Engineer: The target is an HTH cro/C1-type domain-containing protein from Sphingobium, possibly just one domain of it.

Target sequence: MNIRTARRLSGLTRARFASAVGVSVGTLKRYERGTRFPTERRVIAIEQCLTRLGVNLADLDQPLAIGTAHQ

Starting nanobody: QVQLVESGGGLVQAGGSLRLSCAASGSISSFYRMGWYRQAPGKQRELVAAIYSGGDIFYADSVKGRFTLSRDNAKNTVYLQMNSLKPEDTAVYYCNVYIRRSYWGQGTQVTVSS

Predicted starting complex, target first:
């Protein structure tokens, strides 16, 4: 839900952001659409990447959704 | 409805150690992430170390091998053991618990002198 907002705050294109967090562009598109959710380990990598790019995590209205929460 | 009480900051010489504590009151059984941020003068607040609900722990690259995050399950308390402190670790350290939103402590000053 918040990944698209976070990427736009970072100023990176989808391709550059996907490379920075270690996922395919297709996977990033699914995260941004809400049709796929990152694992906890992937959320950690995304948040570390955002912090390194100068994105303040407090600017996100909601946590990044974790795909394992429903199991 | 979560209150956070921080302790353990202070002045220490370079190479020294400090242990920060954050005791949470209220229900945190549904936390997503909890841990420590820090903010040095003139810099943005940065994530230092955090434990996620599944048990994975993040450390910022600048503190790996020197800082250890641990949790006391019985006391709803998280600790940050800071060893081999450097002047660049000087900052206000904030406890953070994220459930559906962030809850923050008031901050505790850590000053590392020459």
């Amino acid at each position: 839900m918040n990944i698209r907002t976070a990427r736009r705050l970072s100023g990176l294109t989808r391709a550059r952001f996907a490379s920075a967090v270690g996922v395919s562009v297709g996977t990033l598109k699914r995260y941004e659409r809400g049709t796929r959710f990152p694992t906890e380990r992937r959320v950690i990598a995304i948040e570390q990447c955002l912090t390194r790019l100068g994105v303040n995590l407090a600017d996100l209205d909601q946590p990044l959704a974790i795909g394992t929460a429903h199991q | 409805q979560v209150q956070l009480v921080e302790s353990g900051g202070g002045l220490v010489q370079a190479g020294g150690s400090l242990r920060l504590s954050c005791a949470a009151s209220g229900s945190i059984s549904s936390f997503y992430r909890m841990g420590w941020y820090r903010q040095a003068p003139g810099k943005q607040r940065e994530l230092v170390a955090a434990i996620y609900s599944g048990g994975d722990i993040f450390y910022a690259d600048s503190v790996k091998g020197r800082f250890t995050l641990s949790r006391d399950n019985a006391k709803n308390t998280v600790y940050l053991q800071m060893n081999s402190l450097k002047p660049e670790d000087t900052a206000v350290y904030y406890c953070n618990v994220y459930i559906r939103r962030s809850y923050w402590g008031q901050g505790t000053q850590v000053t590392v002198s020459s």

How does this design sit on the target?

Analyst: It has no pose that can be trusted. All structures and outcomes here are computed, and nothing about binding has been measured. Numbering runs sequentially along each chain, without an antibody scheme. Each mutant is made from, and compared with, the best design so far, called the reference.

Engineer: What do R33Y in CDR1 and D56S and F58I in CDR2 do?

Analyst: Together they are predicted to be harmful. They remove two charges, add a ring to one loop and take one from the other. Neither design settles on the target, so contacts cannot explain the difference.

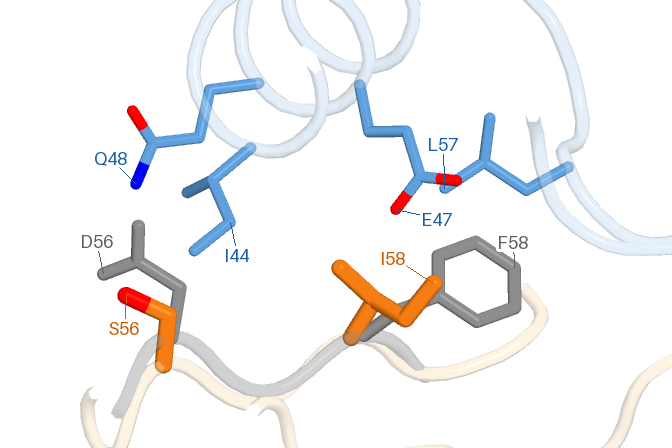
D56S and F58I with target Ile44, Glu47, Gln48 and Leu57, the old binder laid onto the new pose, with old side chains gray, new ones orange and target residues blue. These views use one predicted model apiece and draw its polar contacts as dashes; the discussion ignores those that don't recur across predictions.

Engineer: And S53H in CDR2, with Y98N and I99Y in CDR3?

Analyst: This mutant is also predicted to be harmful. It enlarges a small serine and moves a CDR3 tyrosine along by one place. Its placement is again too uncertain to interpret, and the start remains the reference.

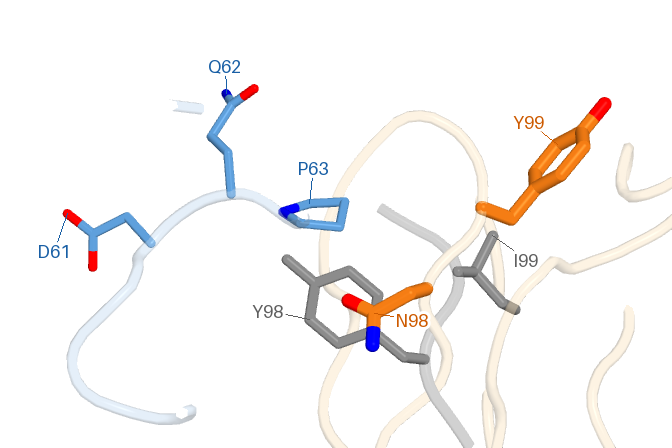
Y98N and I99Y with target Asp61, Gln62 and Pro63.

Engineer: What about M34R alone, in CDR1?

Analyst: That is predicted to be very helpful, and it becomes the reference. The binder now has a credible pose, with CDR2 against the target helix carrying Glu40, Ile44 and Glu47. Yet binder Arg34, a charged replacement for a hydrophobic residue, makes no lasting contact with the target. The effect may be indirect, perhaps through loop shape.

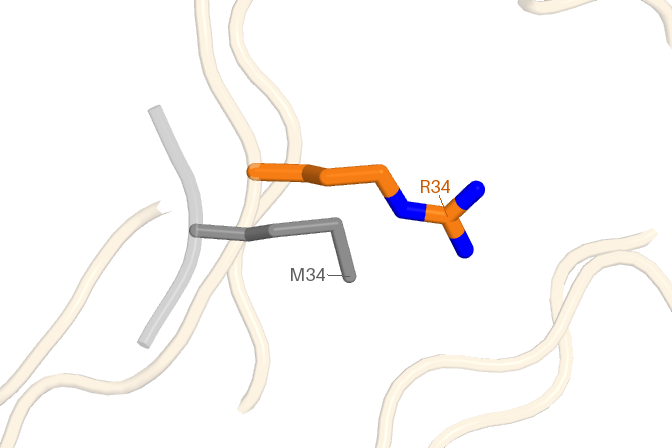
M34R, with no target residue near enough to draw.

Engineer: With that kept, how do I28V, D56S and R100G fare, one in each CDR?

Analyst: The combination is predicted to be harmful. Binder positions 28 and 100 have no steady target partner before or after. Binder Asp56 forms a salt bridge with target Arg41, while lying close to the like charge of target Glu40. Ser56 keeps the packing and backbone hydrogen bond to Glu40 and adds another hydrogen bond, but loses Arg41. That salt bridge may be worth the nearby repulsion, though the mutation is not isolated.

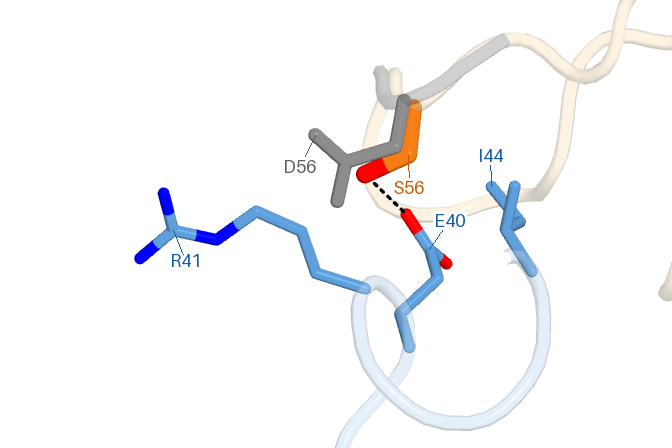
D56S with target Glu40, Arg41 and Ile44.

Engineer: Suppose CDR2 takes S53Y, D56Y and I57V.

Analyst: The prediction is strongly harmful. In the reference, binder Ser53 and Ile57 only graze target Glu40 and Ile44, respectively, while binder Asp56 pairs with target Arg41. The mutant has no reliable pose. Two bulky rings may crowd the loop, and the acidic partner for Arg41 is gone.

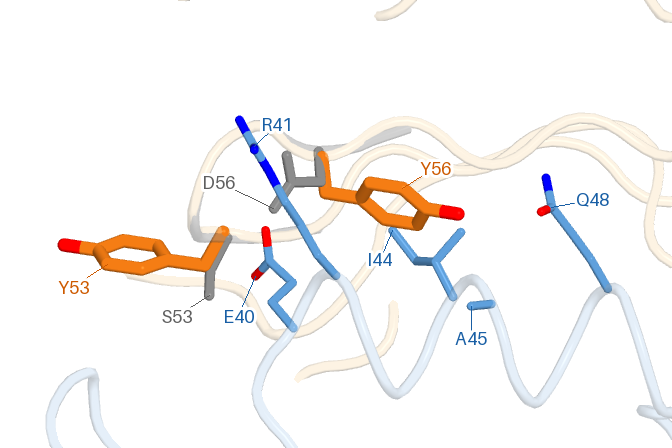
D56Y and S53Y laid onto the earlier pose, with target Glu40, Arg41, Ile44 and Gln48.

Engineer: What does I57L do by itself in that loop?

Analyst: It is predicted to be harmful. Either side chain just brushes target Ile44, but the neighbouring binder Phe58 loses its packing against target Glu47. Moving the side chain's branch away from the backbone may alter how that neighbour is presented.

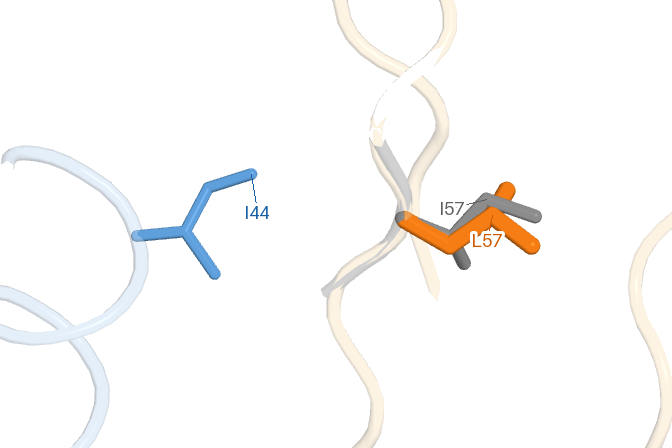
I57L with target Ile44.

Engineer: How about Y52Q, S53P and G55P, all in CDR2?

Analyst: They are predicted to be very harmful. Binder Tyr52 normally lies against target Glu40, Ile44 and Ile66 and hydrogen-bonds to target Glu47. Binder Gly55 makes a backbone hydrogen bond to Glu40, which binder Ser53 skims. The mutant cannot be placed with confidence. Glutamine lacks the ring's broad surface, and prolines restrict the backbone and remove its amide hydrogens, so any of the three could contribute.

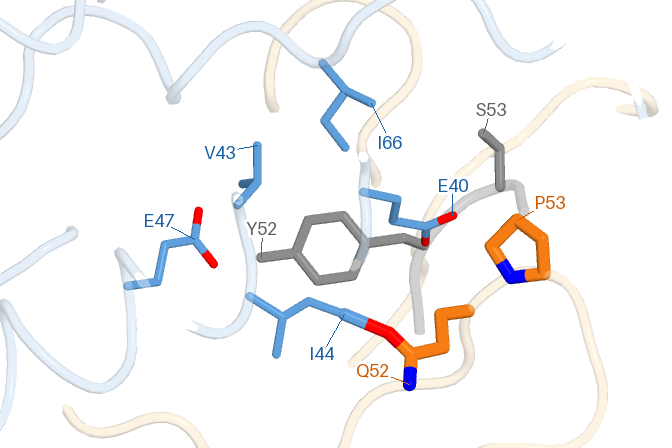
Y52Q and S53P with target Glu40, Ile44, Glu47 and Ile66.

Engineer: And D56M in CDR2, with Y98R and R101K in CDR3?

Analyst: This set is predicted to be harmful by a wide margin. Binder Met56 keeps the backbone bond to target Glu40 and rests against target Glu40, Arg41 and Ile44, but cannot form the salt bridge. Binder Arg98 trades tyrosine's packing on target Pro63 for hydrogen bonds to the backbone of target Leu60 and Asp61. Binder position 101 stays unengaged.

Some contacts appear elsewhere, but binder Phe58 leaves target Glu47 and Leu57, and binder Gln44 loses its bond to target Asn56. The gains apparently do not replace what is lost.

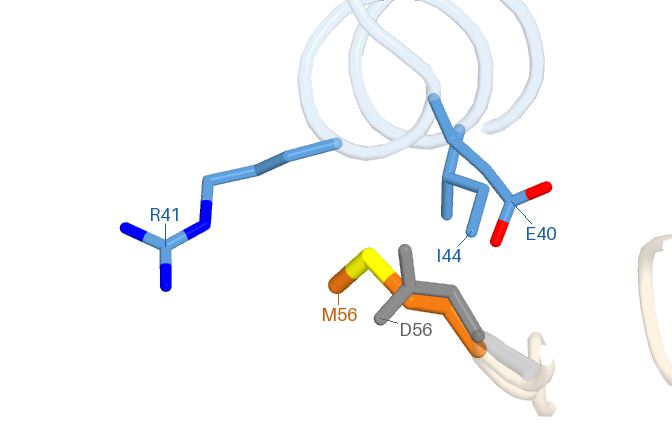
D56M with target Glu40, Arg41 and Ile44.

Engineer: What happens with I99E in CDR3?

Analyst: It is predicted to be harmless, leaving things about level. Neither the hydrophobic isoleucine nor the acidic glutamate holds a target contact, which may explain the tolerance. The reference still carries only M34R.

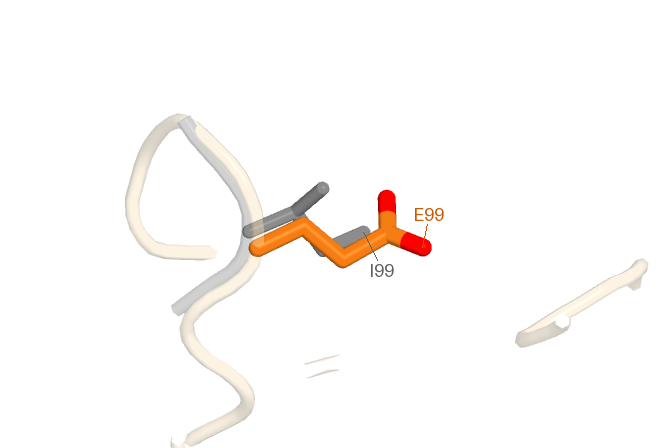
I99E, with no target residue close enough to show.

Engineer: Take Y52V and F58M in CDR2, plus Y98K in CDR3.

Analyst: Those are predicted to be severely harmful. Three binder rings disappear: Tyr52 from around target Ile44 and Ile66, Phe58 from target Ile44, Glu47, Gln48 and Leu57, and Tyr98 from target Pro63. No dependable pose remains. Smaller or more flexible side chains probably cannot cover the same surface, though the blame cannot be divided.

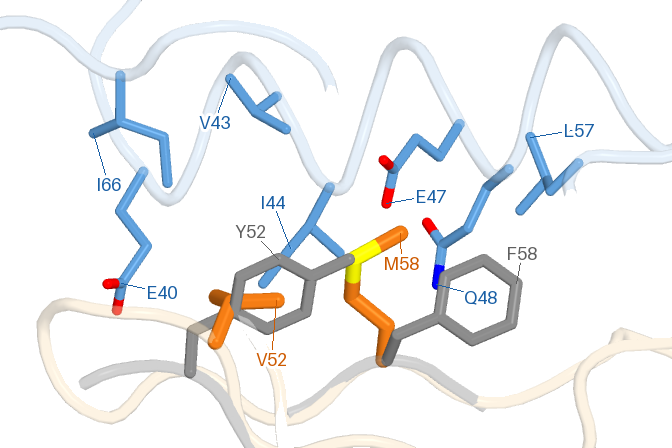
F58M and Y52V laid onto the earlier pose, with target Ile44, Glu47, Leu57 and Ile66.

Engineer: What of Y32F in CDR1, with F58L and Y59K in CDR2?

Analyst: The mutant is predicted to be harmful, and its pose shifts. Binder Tyr32 packs against target Pro63 and Ile66 and hydrogen-bonds to the backbone of target Leu64. Phe32, lacking the hydroxyl, loses that bond and sits against target Glu40, Val43, Ile44 and Ile66. Binder Leu58 reaches only target Gln48 and Thr51, while the faint contact at binder position 59 moves from Gln48 to Thr51. The original rings may help fix the binder's alignment.

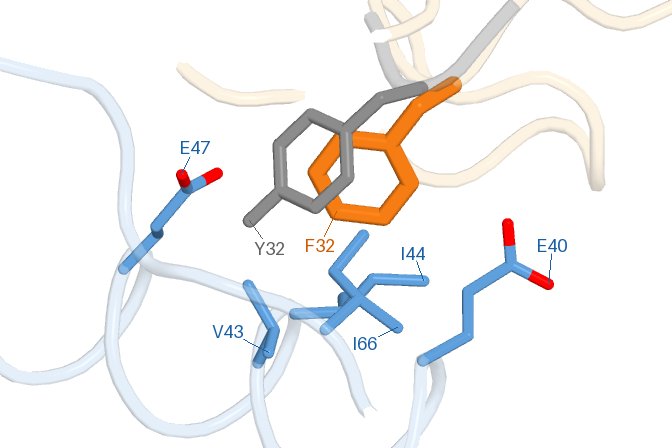
Y32F with target Glu40, Val43, Ile44 and Ile66, the old binder laid onto the new pose.

Engineer: And F58Y alone, in CDR2?

Analyst: That added hydroxyl is predicted to be very harmful. Binder Tyr58 keeps target Ile44 and Gln48 and gains a hydrogen bond to target Thr51, but gives up target Glu47 and Leu57. Binder Tyr32 and Tyr52 gain contacts with Glu47, while the binder's framework residues Gln44 and Arg45 lose their bonds to target Asn56. Accommodating the polar tip seems to disturb the wider interface.

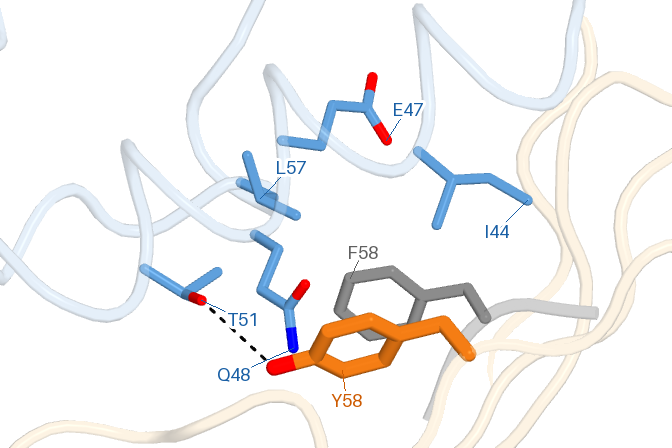
F58Y with target Ile44, Glu47, Gln48, Thr51 and Leu57.

Engineer: What does I57P do next door?

Analyst: It too is predicted to be strongly harmful. Binder Ile57 has only a glancing contact with target Ile44, yet proline leaves the pose unresolved. Taken with the leucine result, this suggests that the position supports the shape of CDR2.

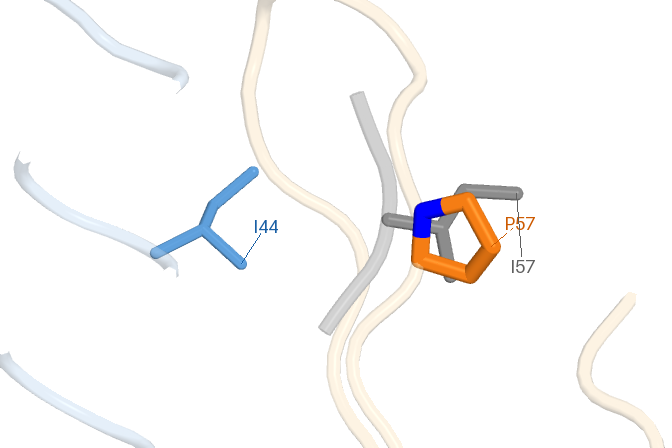
I57P with target Ile44.

Engineer: How do Y32T and R33M in CDR1 fare with G54R in CDR2?

Analyst: They come out as very harmful in the prediction. In the reference, binder Tyr32 holds the target loop around Leu64, binder Arg33 forms a salt bridge with target Glu47, and binder Gly54 bonds through its backbone to target Glu40. The mutant has no settled placement. Losing the ring, the charge or glycine's flexibility could each matter.

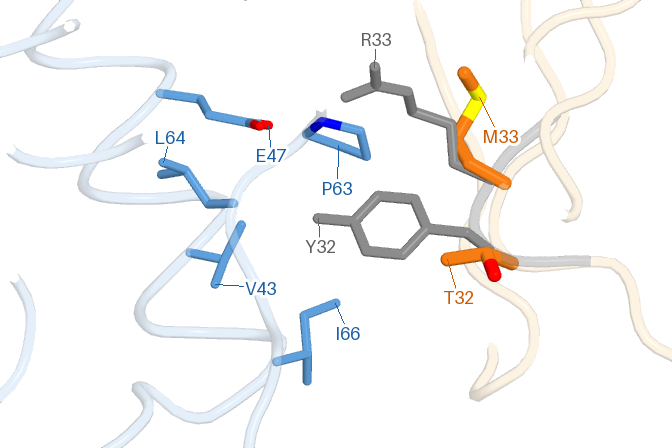
Y32T and R33M laid onto the earlier pose, with target Glu47, Pro63, Leu64 and Ile66.

Engineer: And R33A on its own?

Analyst: Even alone, it is predicted to be highly harmful. Alanine has neither the reach nor the charge to pair with target Glu47, and the pose becomes uncertain. This isolates binder Arg33 as important to the reference, although it does not separate charge from size.

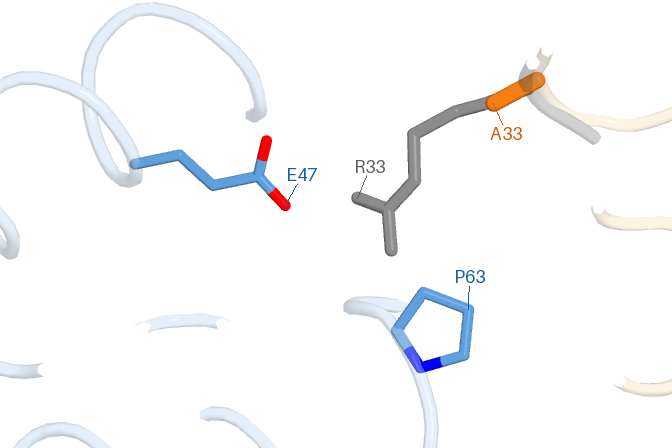
R33A laid onto the earlier pose, with target Glu47 and Pro63.

Engineer: What about R34M in CDR1, with I99E and R100G in CDR3?

Analyst: This mutant is predicted to be helpful and becomes the reference. None of the three positions steadily touches the target, before or after. Elsewhere, binder Tyr32 gains a hydrogen bond to the backbone of target Ile66, binder Arg33 packs against target Pro63, and binder Tyr52 reaches target Val43. Binder Asp56 loses its packing on target Arg41 but keeps the salt bridge.

A change in loop shape or a lower positive charge might be responsible, but no single mutation earns the credit. With methionine restored, binder Arg34 is evidently dispensable in this background.

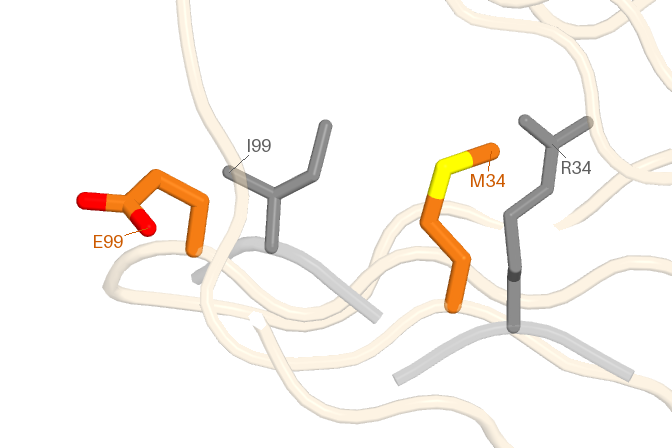
I99E and R34M, with no target residue near enough to draw.

Engineer: From there, what do Y32L in CDR1 and Y52N and D56K in CDR2 do?

Analyst: Their predicted effect is severely harmful. They remove the binder tyrosines that bond to the target's Leu64 and Ile66 backbone and to its Glu47, and put a positive charge where aspartate pairs with target Arg41. No convincing pose survives, plausibly through both lost packing and charge repulsion.

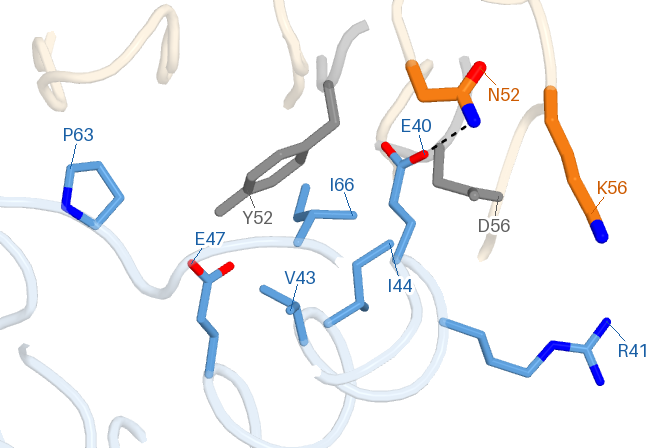
Y52N and D56K with target Glu40, Arg41, Ile44, Glu47 and Ile66.

Engineer: And F58M by itself, in CDR2?

Analyst: It is predicted to be harmful, so the reference stands. Binder Met58 still meets target Ile44, Glu47 and Gln48, but target Leu57 loses contact with both this position and binder Leu47. Binder Tyr32 loses its bond to target Ile66, and binder Arg33 leaves target Pro63, although binder Trp104 gains target Ala58. A flexible hydrophobic chain seems an incomplete substitute for the flat ring.

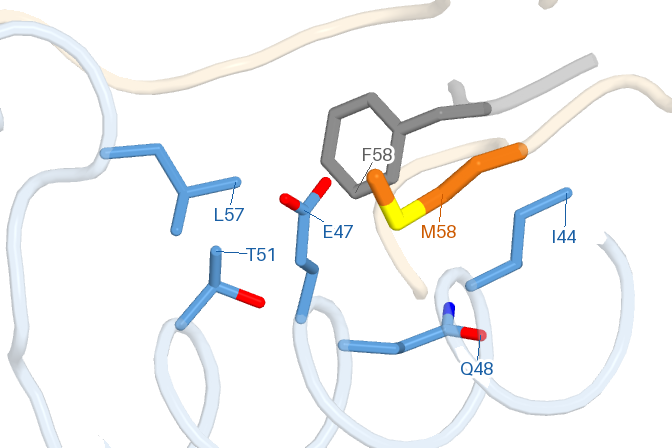
F58M with target Ile44, Glu47, Gln48, Thr51 and Leu57.

Engineer: Which design is best overall?

Analyst: The one made by R34M, I99E and R100G. Because position 34 reverts, it differs from the start only by I99E and R100G. It is predicted to be far better than the start, with moderate confidence in its interface.

Final sequence: QVQLVESGGGLVQAGGSLRLSCAASGSISSFYRMGWYRQAPGKQRELVAAIYSGGDIFYADSVKGRFTLSRDNAKNTVYLQMNSLKPEDTAVYYCNVYEGRSYWGQGTQVTVSS

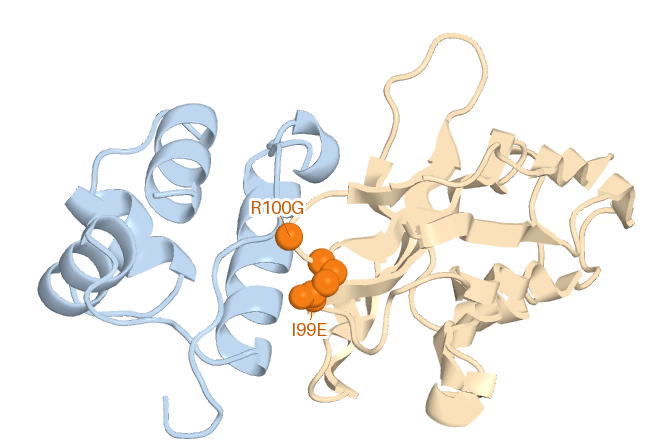
The whole final complex, target pale blue and binder pale orange, with the side chains changed by I99E and R100G as orange spheres.

Engineer: So what does this target want from a binder?

Analyst: The predictions favor aromatic packing flanked by complementary charges. On the binder, Phe58 supplies a plain ring spanning target Ile44 and Leu57. Tyr52 covers target Val43, Ile44 and Ile66 while bonding to target Glu47, and Tyr32 and Tyr98 engage the target loop around Pro63. The evidence is firmest for Phe58, since these tyrosines change only alongside other residues.

They also favor binder Asp56 opposite target Arg41, and binder Arg33, which pairs with target Glu47 in the earlier reference and rests on target Pro63 in the final design. The CDR2 backbone bonds to target Glu40 and Gln48. In the binder's framework, Tyr37, Arg45 and Leu47 meet target Ala58, Asn56 and Leu57, respectively, and Asp61 pairs with target Arg52.

The predictions argue against prolines in CDR2, replacing binder Ile57, shrinking the contact rings, adding a hydroxyl at binder position 58, or removing the charges at 33 and 56. They favor keeping that contact face intact and seeking gains at loop positions off it, as with Glu99 and Gly100 together.